Tuning a minibinder against a U-box domain

The target is a U-box domain-containing protein from the alga Emiliania huxleyi, and the sequence used may be just one domain of it. The site of interest is made mostly of loops, with a few residues from helices.

Target sequence: MPARSRAQLEVPRDERRAAEAQGPSSAAEAPAPREEEPPADFICPITTELMSDPVMAADGHSYERSAIERWLATKSTSPMTGEALVHSFLAPNHTLRRMIREWEEANAR

Starting binder: QSILEKMELYIKLIEMMLEVMEENPEYSGTYDFFKYTFESIRNDKGLSPRRKYERFRRLFLIMLRIFKKNPRLFREFERKVRRFLRERRRQ

Structure prediction before any mutation:
């Protein structure tokens, strides 16, 4: 009955709660992102930084071109899943690039 | 909560996620990659504490996406988190 008050970070229900020593930044649909926290979709899984030249790999994820090229120089697997990639072709993600640029301009002011 | 305290929490969470990936062979390539990234952030003397905090938070969120796709992996992670919380209360 009283089990949760002592041992929980409550990660099992909401893995984002493990990050909530402070509450997350609130990202309502309002278009004013804070300059220090880009949307997660704009962050390269390899570098953990904002992408400048996003490319889509065969796994359907986008990465910084230089980072995924370096990865593929020695591996043929997805960084995100560990599964083999069916090809090594990298397609520029122009929509994501534009969205990232727009986000940067909104935060550069 | 200070930036250093929040950063220490994310470091511990990432360490637990890395342990889970290491224990699951289908994630060995992913483990090697995220372990390398984690150590690169940790050892970068040119990063301010705030920048390190942000990089660790981002890395955690990326790894969390992988865990959300595999309920067994996530359960192993949550078990480690519960243990960590119990041990932290002793300090």
């Amino acid at each position: 009955m009283p089990a949760r008050s002592r041992a929980q970070l409550e990660v099992p229900r909401d893995e984002r709660r493990a990050a909530e020593a402070q509450g997350p930044s609130s990202a309502a649909e309002a278009p004013a992102p804070r300059e220090e926290e880009p949307p997660a979709d704009f962050i390269c899984p390899i570098t953990t930084e904002l992408m400048s030249d996003p490319v889509m790999a065969a796994d359907g994820h986008s990465y910084e071109r230089s980072a995924i090229e370096r990865w593929l120089a020695t591996k043929s697997t997805s960084p995100m899943t560990g599964e083999a990639l069916v090809h090594s072709f990298l397609a520029p993600n122009h929509t994501l690039r534009r969205m990232i640029r727009e986000w940067e301009e909104a935060n550069a002011r | 909560q200070s930036i250093l305290e929040k950063m220490e929490l994310y470091i511990k969470l990432i360490e637990m996620m890395l342990e889970v990936m290491e224990e699951n062979p289908e994630y060995s390539g992913t483990y090697d990659f995220f372990k390398y990234t984690f150590e690169s952030i940790r050892n970068d003397k040119g990063l301010s504490p705030r920048r390190k905090y942000e990089r660790f938070r981002r890395l955690f969120l990326i790894m969390l996406r992988i865990f959300k796709k595999n309920p067994r992996l996530f359960r192993e992670f949550e078990r480690k988190v519960r243990r960590f919380l119990r041990e932290r209360r002793r300090q």

The starting design is a 91-residue helical minibinder that cannot be placed on the target with confidence. Each variant is compared with the parent sequence, meaning the best design up to that point. All structures and changes in binding here come from computation, and none is measured.

Is the E78→D variant worth pursuing for binding? Not on this prediction, which is essentially unchanged. The mutation shortens an acidic side chain in the binder's fourth helix while keeping its charge. Neither version settles into a reliable pose, so the parent sequence stays.

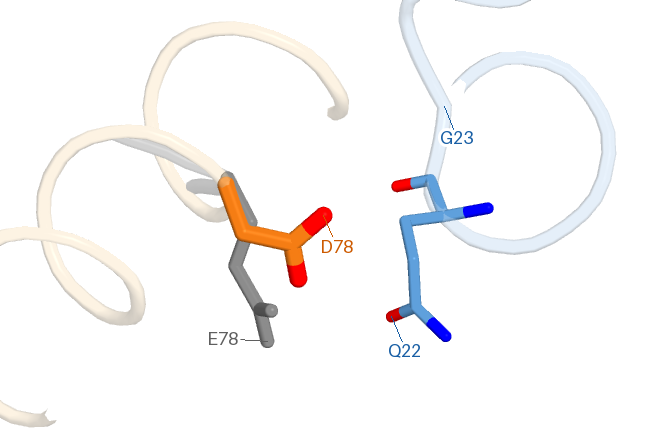
E78→D near target Q22 and G23, with the old binder laid onto the new pose, the old side chain gray, the new one orange and target residues blue. The close-ups each come from a single predicted structure, whose polar contacts are dashed; some don't hold up in repeat predictions, and the text doesn't count them.

What does I66→F do to binding? Nothing notable, as computed. An aromatic ring replaces a branched aliphatic side chain in the third helix, but the binder's placement remains uncertain and the mutation is set aside.

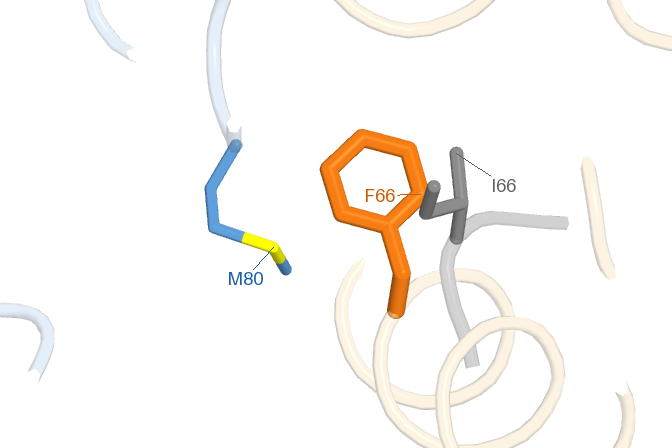
I66→F with target M80.

Does L85→M improve binding to the target? No, it is predicted to be roughly neutral. This exchange of hydrophobic residues in the fourth helix again yields no trustworthy pose, and L85 stays.

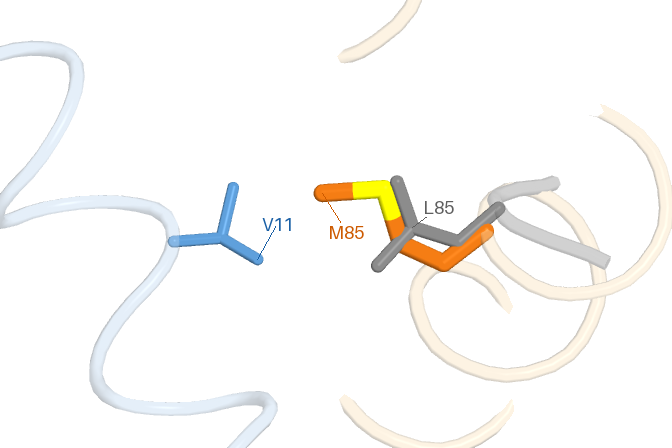
L85→M near target V11, with the old binder laid onto the new pose.

Is the R50→K variant worth pursuing? Not for binding, where the prediction hardly moves. The third helix keeps its positive charge, and the parent sequence keeps its arginine. With no dependable pose on either side, the tie says little about what this position needs in a complex.

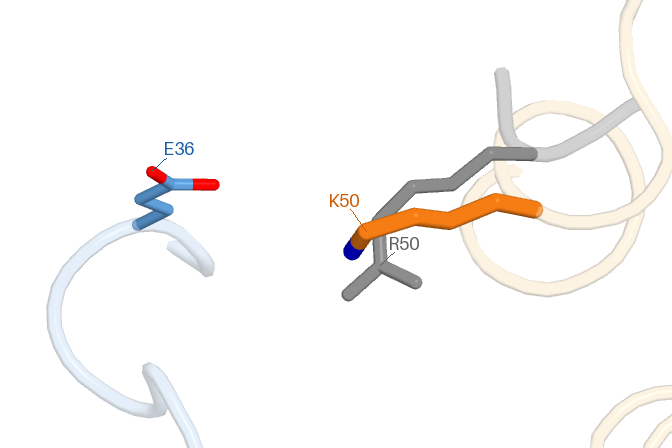
R50→K with target E36.

What does T37→V do to binding? It greatly strengthens predicted binding. The binder now adopts a confident pose, in which V37, on the second helix, lightly brushes the target's P45, I46 and T48. Valine has nearly the shape of threonine, with a methyl group in place of the hydroxyl. Such slight contact hardly explains so large a gain, but a plausible inference is that a polar group is unwelcome beside this largely nonpolar loop. The variant becomes the parent sequence.

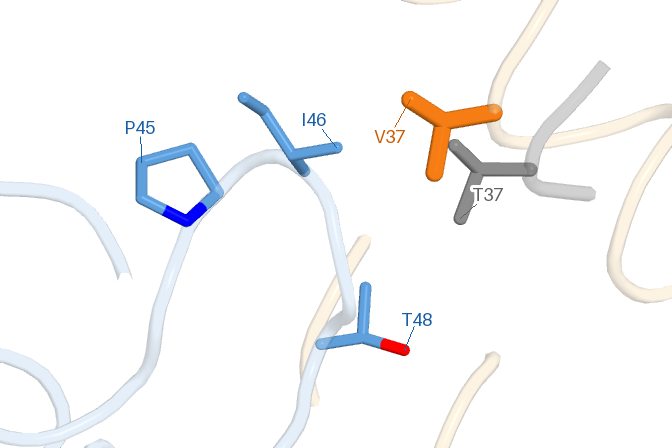
T37→V with target P45, I46 and T48.

Does V37→N improve binding to the target? No, it makes predicted binding far worse. The valine's light contact with target P45, I46 and T48 gives way to a binder with no reliable placement at all. Threonine and asparagine both carry groups that need hydrogen-bond partners, and both leave the pose uncertain, which supports the idea that this spot prefers a nonpolar side chain. V37 is kept.

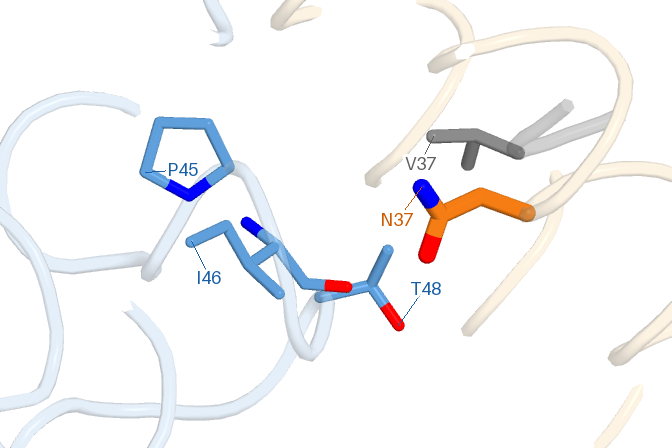
V37→N with target P45, I46 and T48.

Is the R55→Q variant worth pursuing? No, it is expected to bind far worse. In the parent sequence, R55 on the third helix hydrogen-bonds to the backbone of target T47 and to T48, lies against T48 and E49, and forms a salt bridge with E49. With glutamine, the pose is no longer dependable. Glutamine can donate hydrogen bonds, but it is shorter and uncharged, so it probably cannot hold this network together. R55 stays.

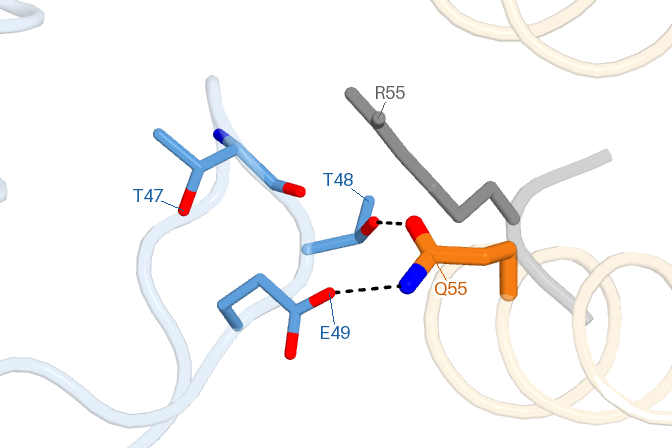
R55→Q with target T47, T48 and E49.

What do T30→S and R58→N together do to binding? They strengthen it greatly in the prediction. In the second helix, T30 hydrogen-bonds to the backbone of target M80 and T81, whereas S30 keeps only the bond to M80. In the third helix, N58 gives up the arginine's salt bridges with target E37 and E49, but still rests against I43 and T48 and hydrogen-bonds to the T48 backbone.

The pose also shifts. Binder I41 and L59 come to lie against target T48, and binder R65 against target D41, while binder R57 loses its salt bridge with target E37. The smaller side chains may let the helices seat more closely, at a price in charge pairs. Neither mutation is tested alone, so the credit belongs to the pair, and both enter the parent sequence.

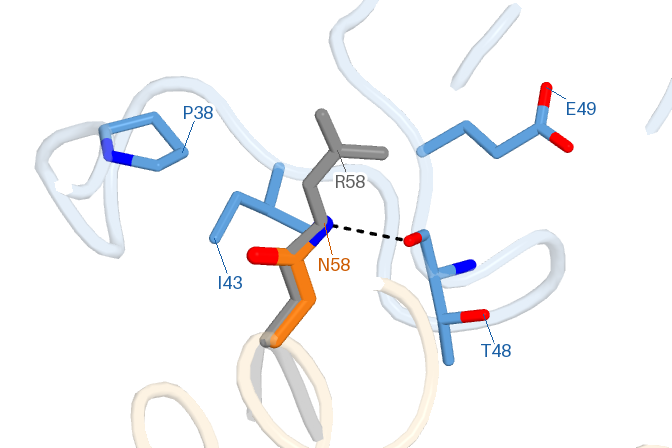
R58→N with target P38, I43, T48 and E49, the old binder laid onto the new pose.

Do S30→W and R82→V improve binding to the target? No, modelled binding is far worse. W30 still hydrogen-bonds to the backbone of target M80, and position 82, in the fourth helix, has no lasting target contact as either residue. These contacts do not explain the drop. The pose moves, perhaps to accommodate the bulky tryptophan, but the mutation at 82 could also be responsible. Both are dropped.

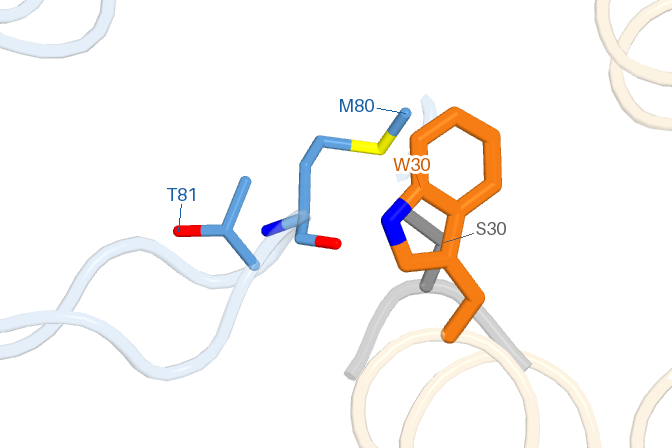
S30→W with target M80 and T81.

Is the variant with S2→M and V81→K worth pursuing? Not for binding, which is computed to be about the same. These positions, in the first and fourth helices, make no consistent contact with the target before or after. The pose shifts somewhat, and the parent sequence stands.

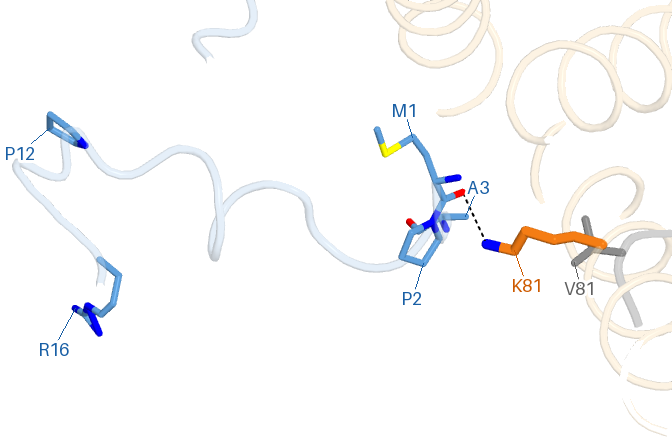
V81→K with target M1, P2, A3, P12 and R16.

What do I11→T and L64→M do to binding? Nothing notable, as predicted binding holds steady. Neither position 11 in the first helix nor 64 in the third engages the target consistently in either form. As the pose moves, binder R65 stops packing against target D41, with no evident cost. Neither mutation is kept.

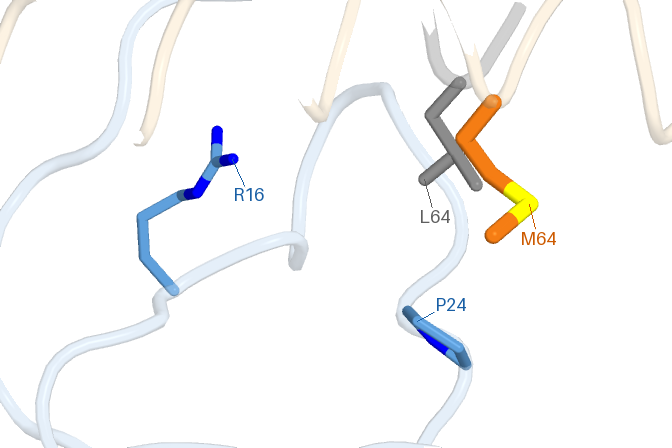
L64→M with target R16 and P24.

Does L61→A improve binding to the target? No, it is roughly neutral in the model. L61, on the third helix, leans on target E37, while the much smaller alanine only grazes A40 in a shifted pose. Leucine against a glutamate seems to contribute little, though removing it brings no gain and L61 remains.

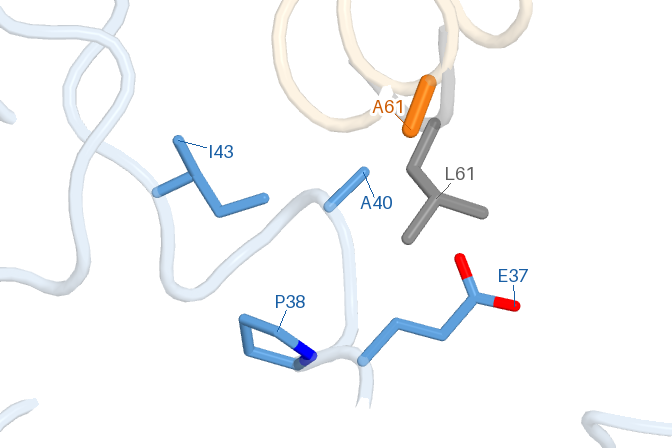
L61→A with target E37, P38, A40 and I43.

Is V81→K worth pursuing on its own? Not for binding, as the prediction stays level. The pose moves, but neither valine nor lysine holds on to the target. A new positive charge with no steady partner appears to offer nothing, so V81 stays.

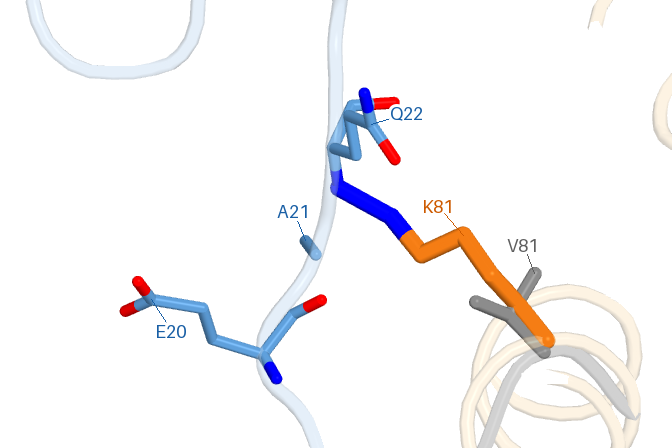
V81→K near target E20, A21 and Q22, with the old binder laid onto the new pose.

What does K6→M combined with V81→K do to binding? Very little, by the computation. Position 6, in the first helix, lacks a lasting target contact as lysine or methionine, and position 81 again has none. Binder I41 loses its packing on target T48 as the pose shifts, so that contact seems dispensable here. The parent sequence is unchanged.

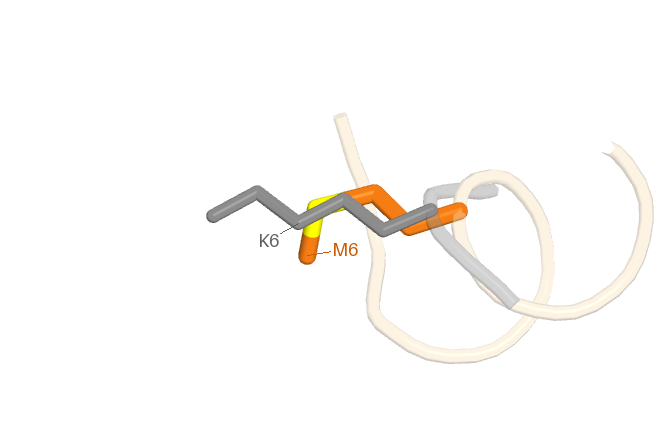
K6→M, with no target residue close enough to be drawn.

Do F60→Y and L61→K improve binding to the target? No, the pair is predicted to be roughly neutral. Both lie in the third helix, where position 60 has no steady contact with either ring. K61 does more than the leucine, packing against target E37 and A40, forming a salt bridge with E37 and hydrogen-bonding to the P38 backbone. The pose shifts, and binder R57 regains its salt bridge with target E37. Exposed charge pairs may only just repay the cost of displacing water, which would explain why the extra contacts bring no gain. Neither mutation is carried forward.

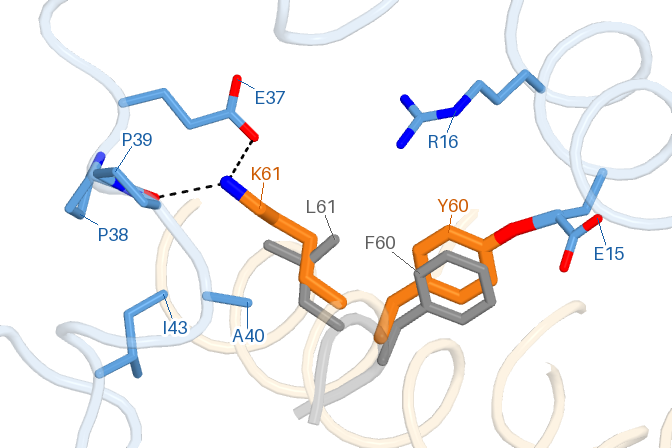
L61→K and F60→Y with target E15, R16, E37, P38, P39, A40 and I43.

Is the variant with R57→N and L85→I worth pursuing? Not for binding, which is expected to be much the same. On the third helix, N57 replaces the arginine's packing against target E37 with a hydrogen bond to it. I85 skims target E10, where the leucine has no regular contact. The pose moves and binder R65 loses its packing on target D41. These exchanges add up to no advantage, and the parent sequence stays.

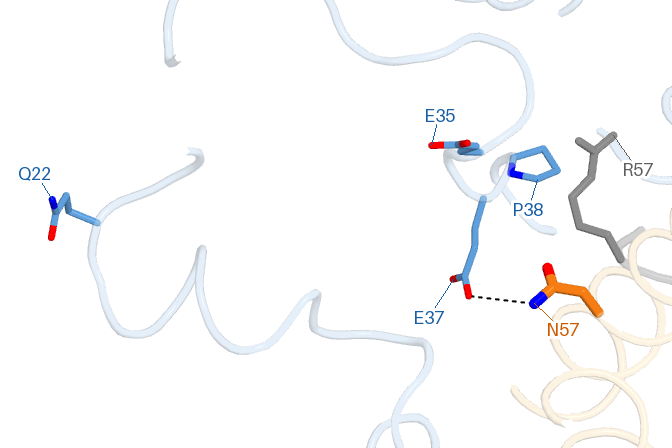
R57→N with target Q22, E35, E37 and P38.

What do F33→Y and I41→V do to binding? They weaken predicted binding severely. Both sit on the second helix, where F33 nestles among target P45, I46, W71, P79 and M80, and I41 rests on T48. The variant has no reliable pose. Tyrosine may push a hydroxyl into a hydrophobic pocket, and valine shortens the reach toward T48. The tyrosine is the likelier cause, since an earlier variant tolerates losing the I41 contact, but the two mutations are not separated. Both are rejected.

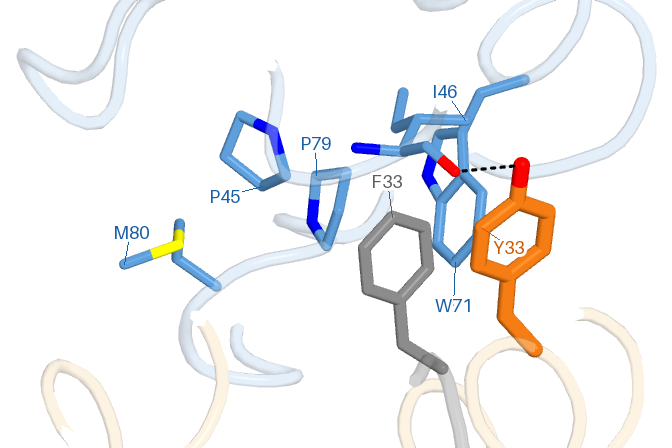
F33→Y with target P45, I46, W71, P79 and M80.

Does N58→F improve binding to the target? No, it makes computed binding far worse. The phenylalanine keeps contact with target I43 and adds E37 and P38, but gives up the asparagine's packing on T48 and its hydrogen bond to that backbone. The pose shifts, and binder R65 no longer packs on target D41. Arginine and asparagine both make the backbone bond and phenylalanine cannot, so its loss, perhaps along with the ring's rigid bulk, is a likely reason. N58 stays.

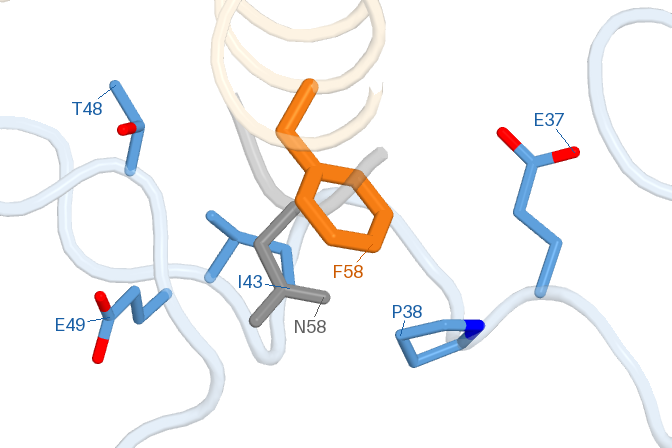
N58→F with target E37, P38, I43, T48 and E49.

The best design overall carries T30→S, T37→V and R58→N. It is predicted to bind far better than the starting design, through a confidently modelled interface.

Final binder: QSILEKMELYIKLIEMMLEVMEENPEYSGSYDFFKYVFESIRNDKGLSPRRKYERFRNLFLIMLRIFKKNPRLFREFERKVRRFLRERRRQ

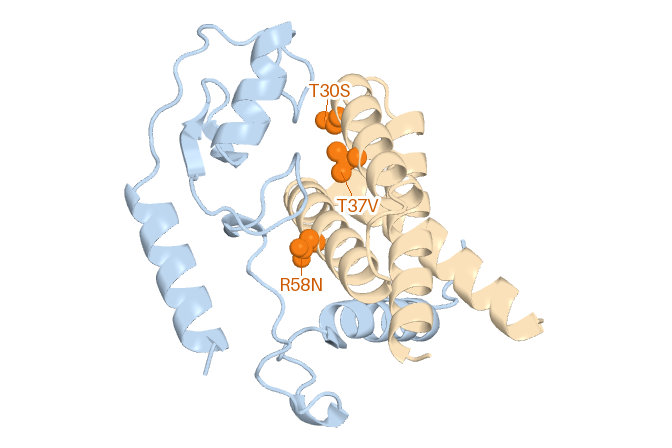
The final complex, with the target pale blue, the binder pale orange and the side chains that differ from the start as orange spheres.

The predictions favor a binder that meets this target with its second and third helices. On the second, they favor nonpolar side chains: F33 in the pocket lined by target P45, I46, W71, P79 and M80, F34 against M80, and valine at 37, where threonine and asparagine both leave the pose uncertain. A small serine at binder position 30 supplies a hydrogen bond to the target's M80 backbone.

On the third helix, they favor polar side chains that can grip the target's T47 to E49 stretch, namely a long, charged arginine at 55 and a compact asparagine at 58, whose benefit is seen together with S30. Binder I41 and L59 cover target T48, and I62 covers I43. Binder R50 and R65 pair with target E35 and D41, although their individual worth is not established.

The predictions argue against a polar residue at binder position 37, glutamine at 55 and phenylalanine at 58. They also disfavor tryptophan at 30 and tyrosine at 33, though each is tested only beside another mutation. Added salt bridges to target E37 and the changes tried in the first and fourth helices bring no predicted gain, so the computed preference is for a clean nonpolar fit around target P45 and I46, with well-placed hydrogen bonds around T48.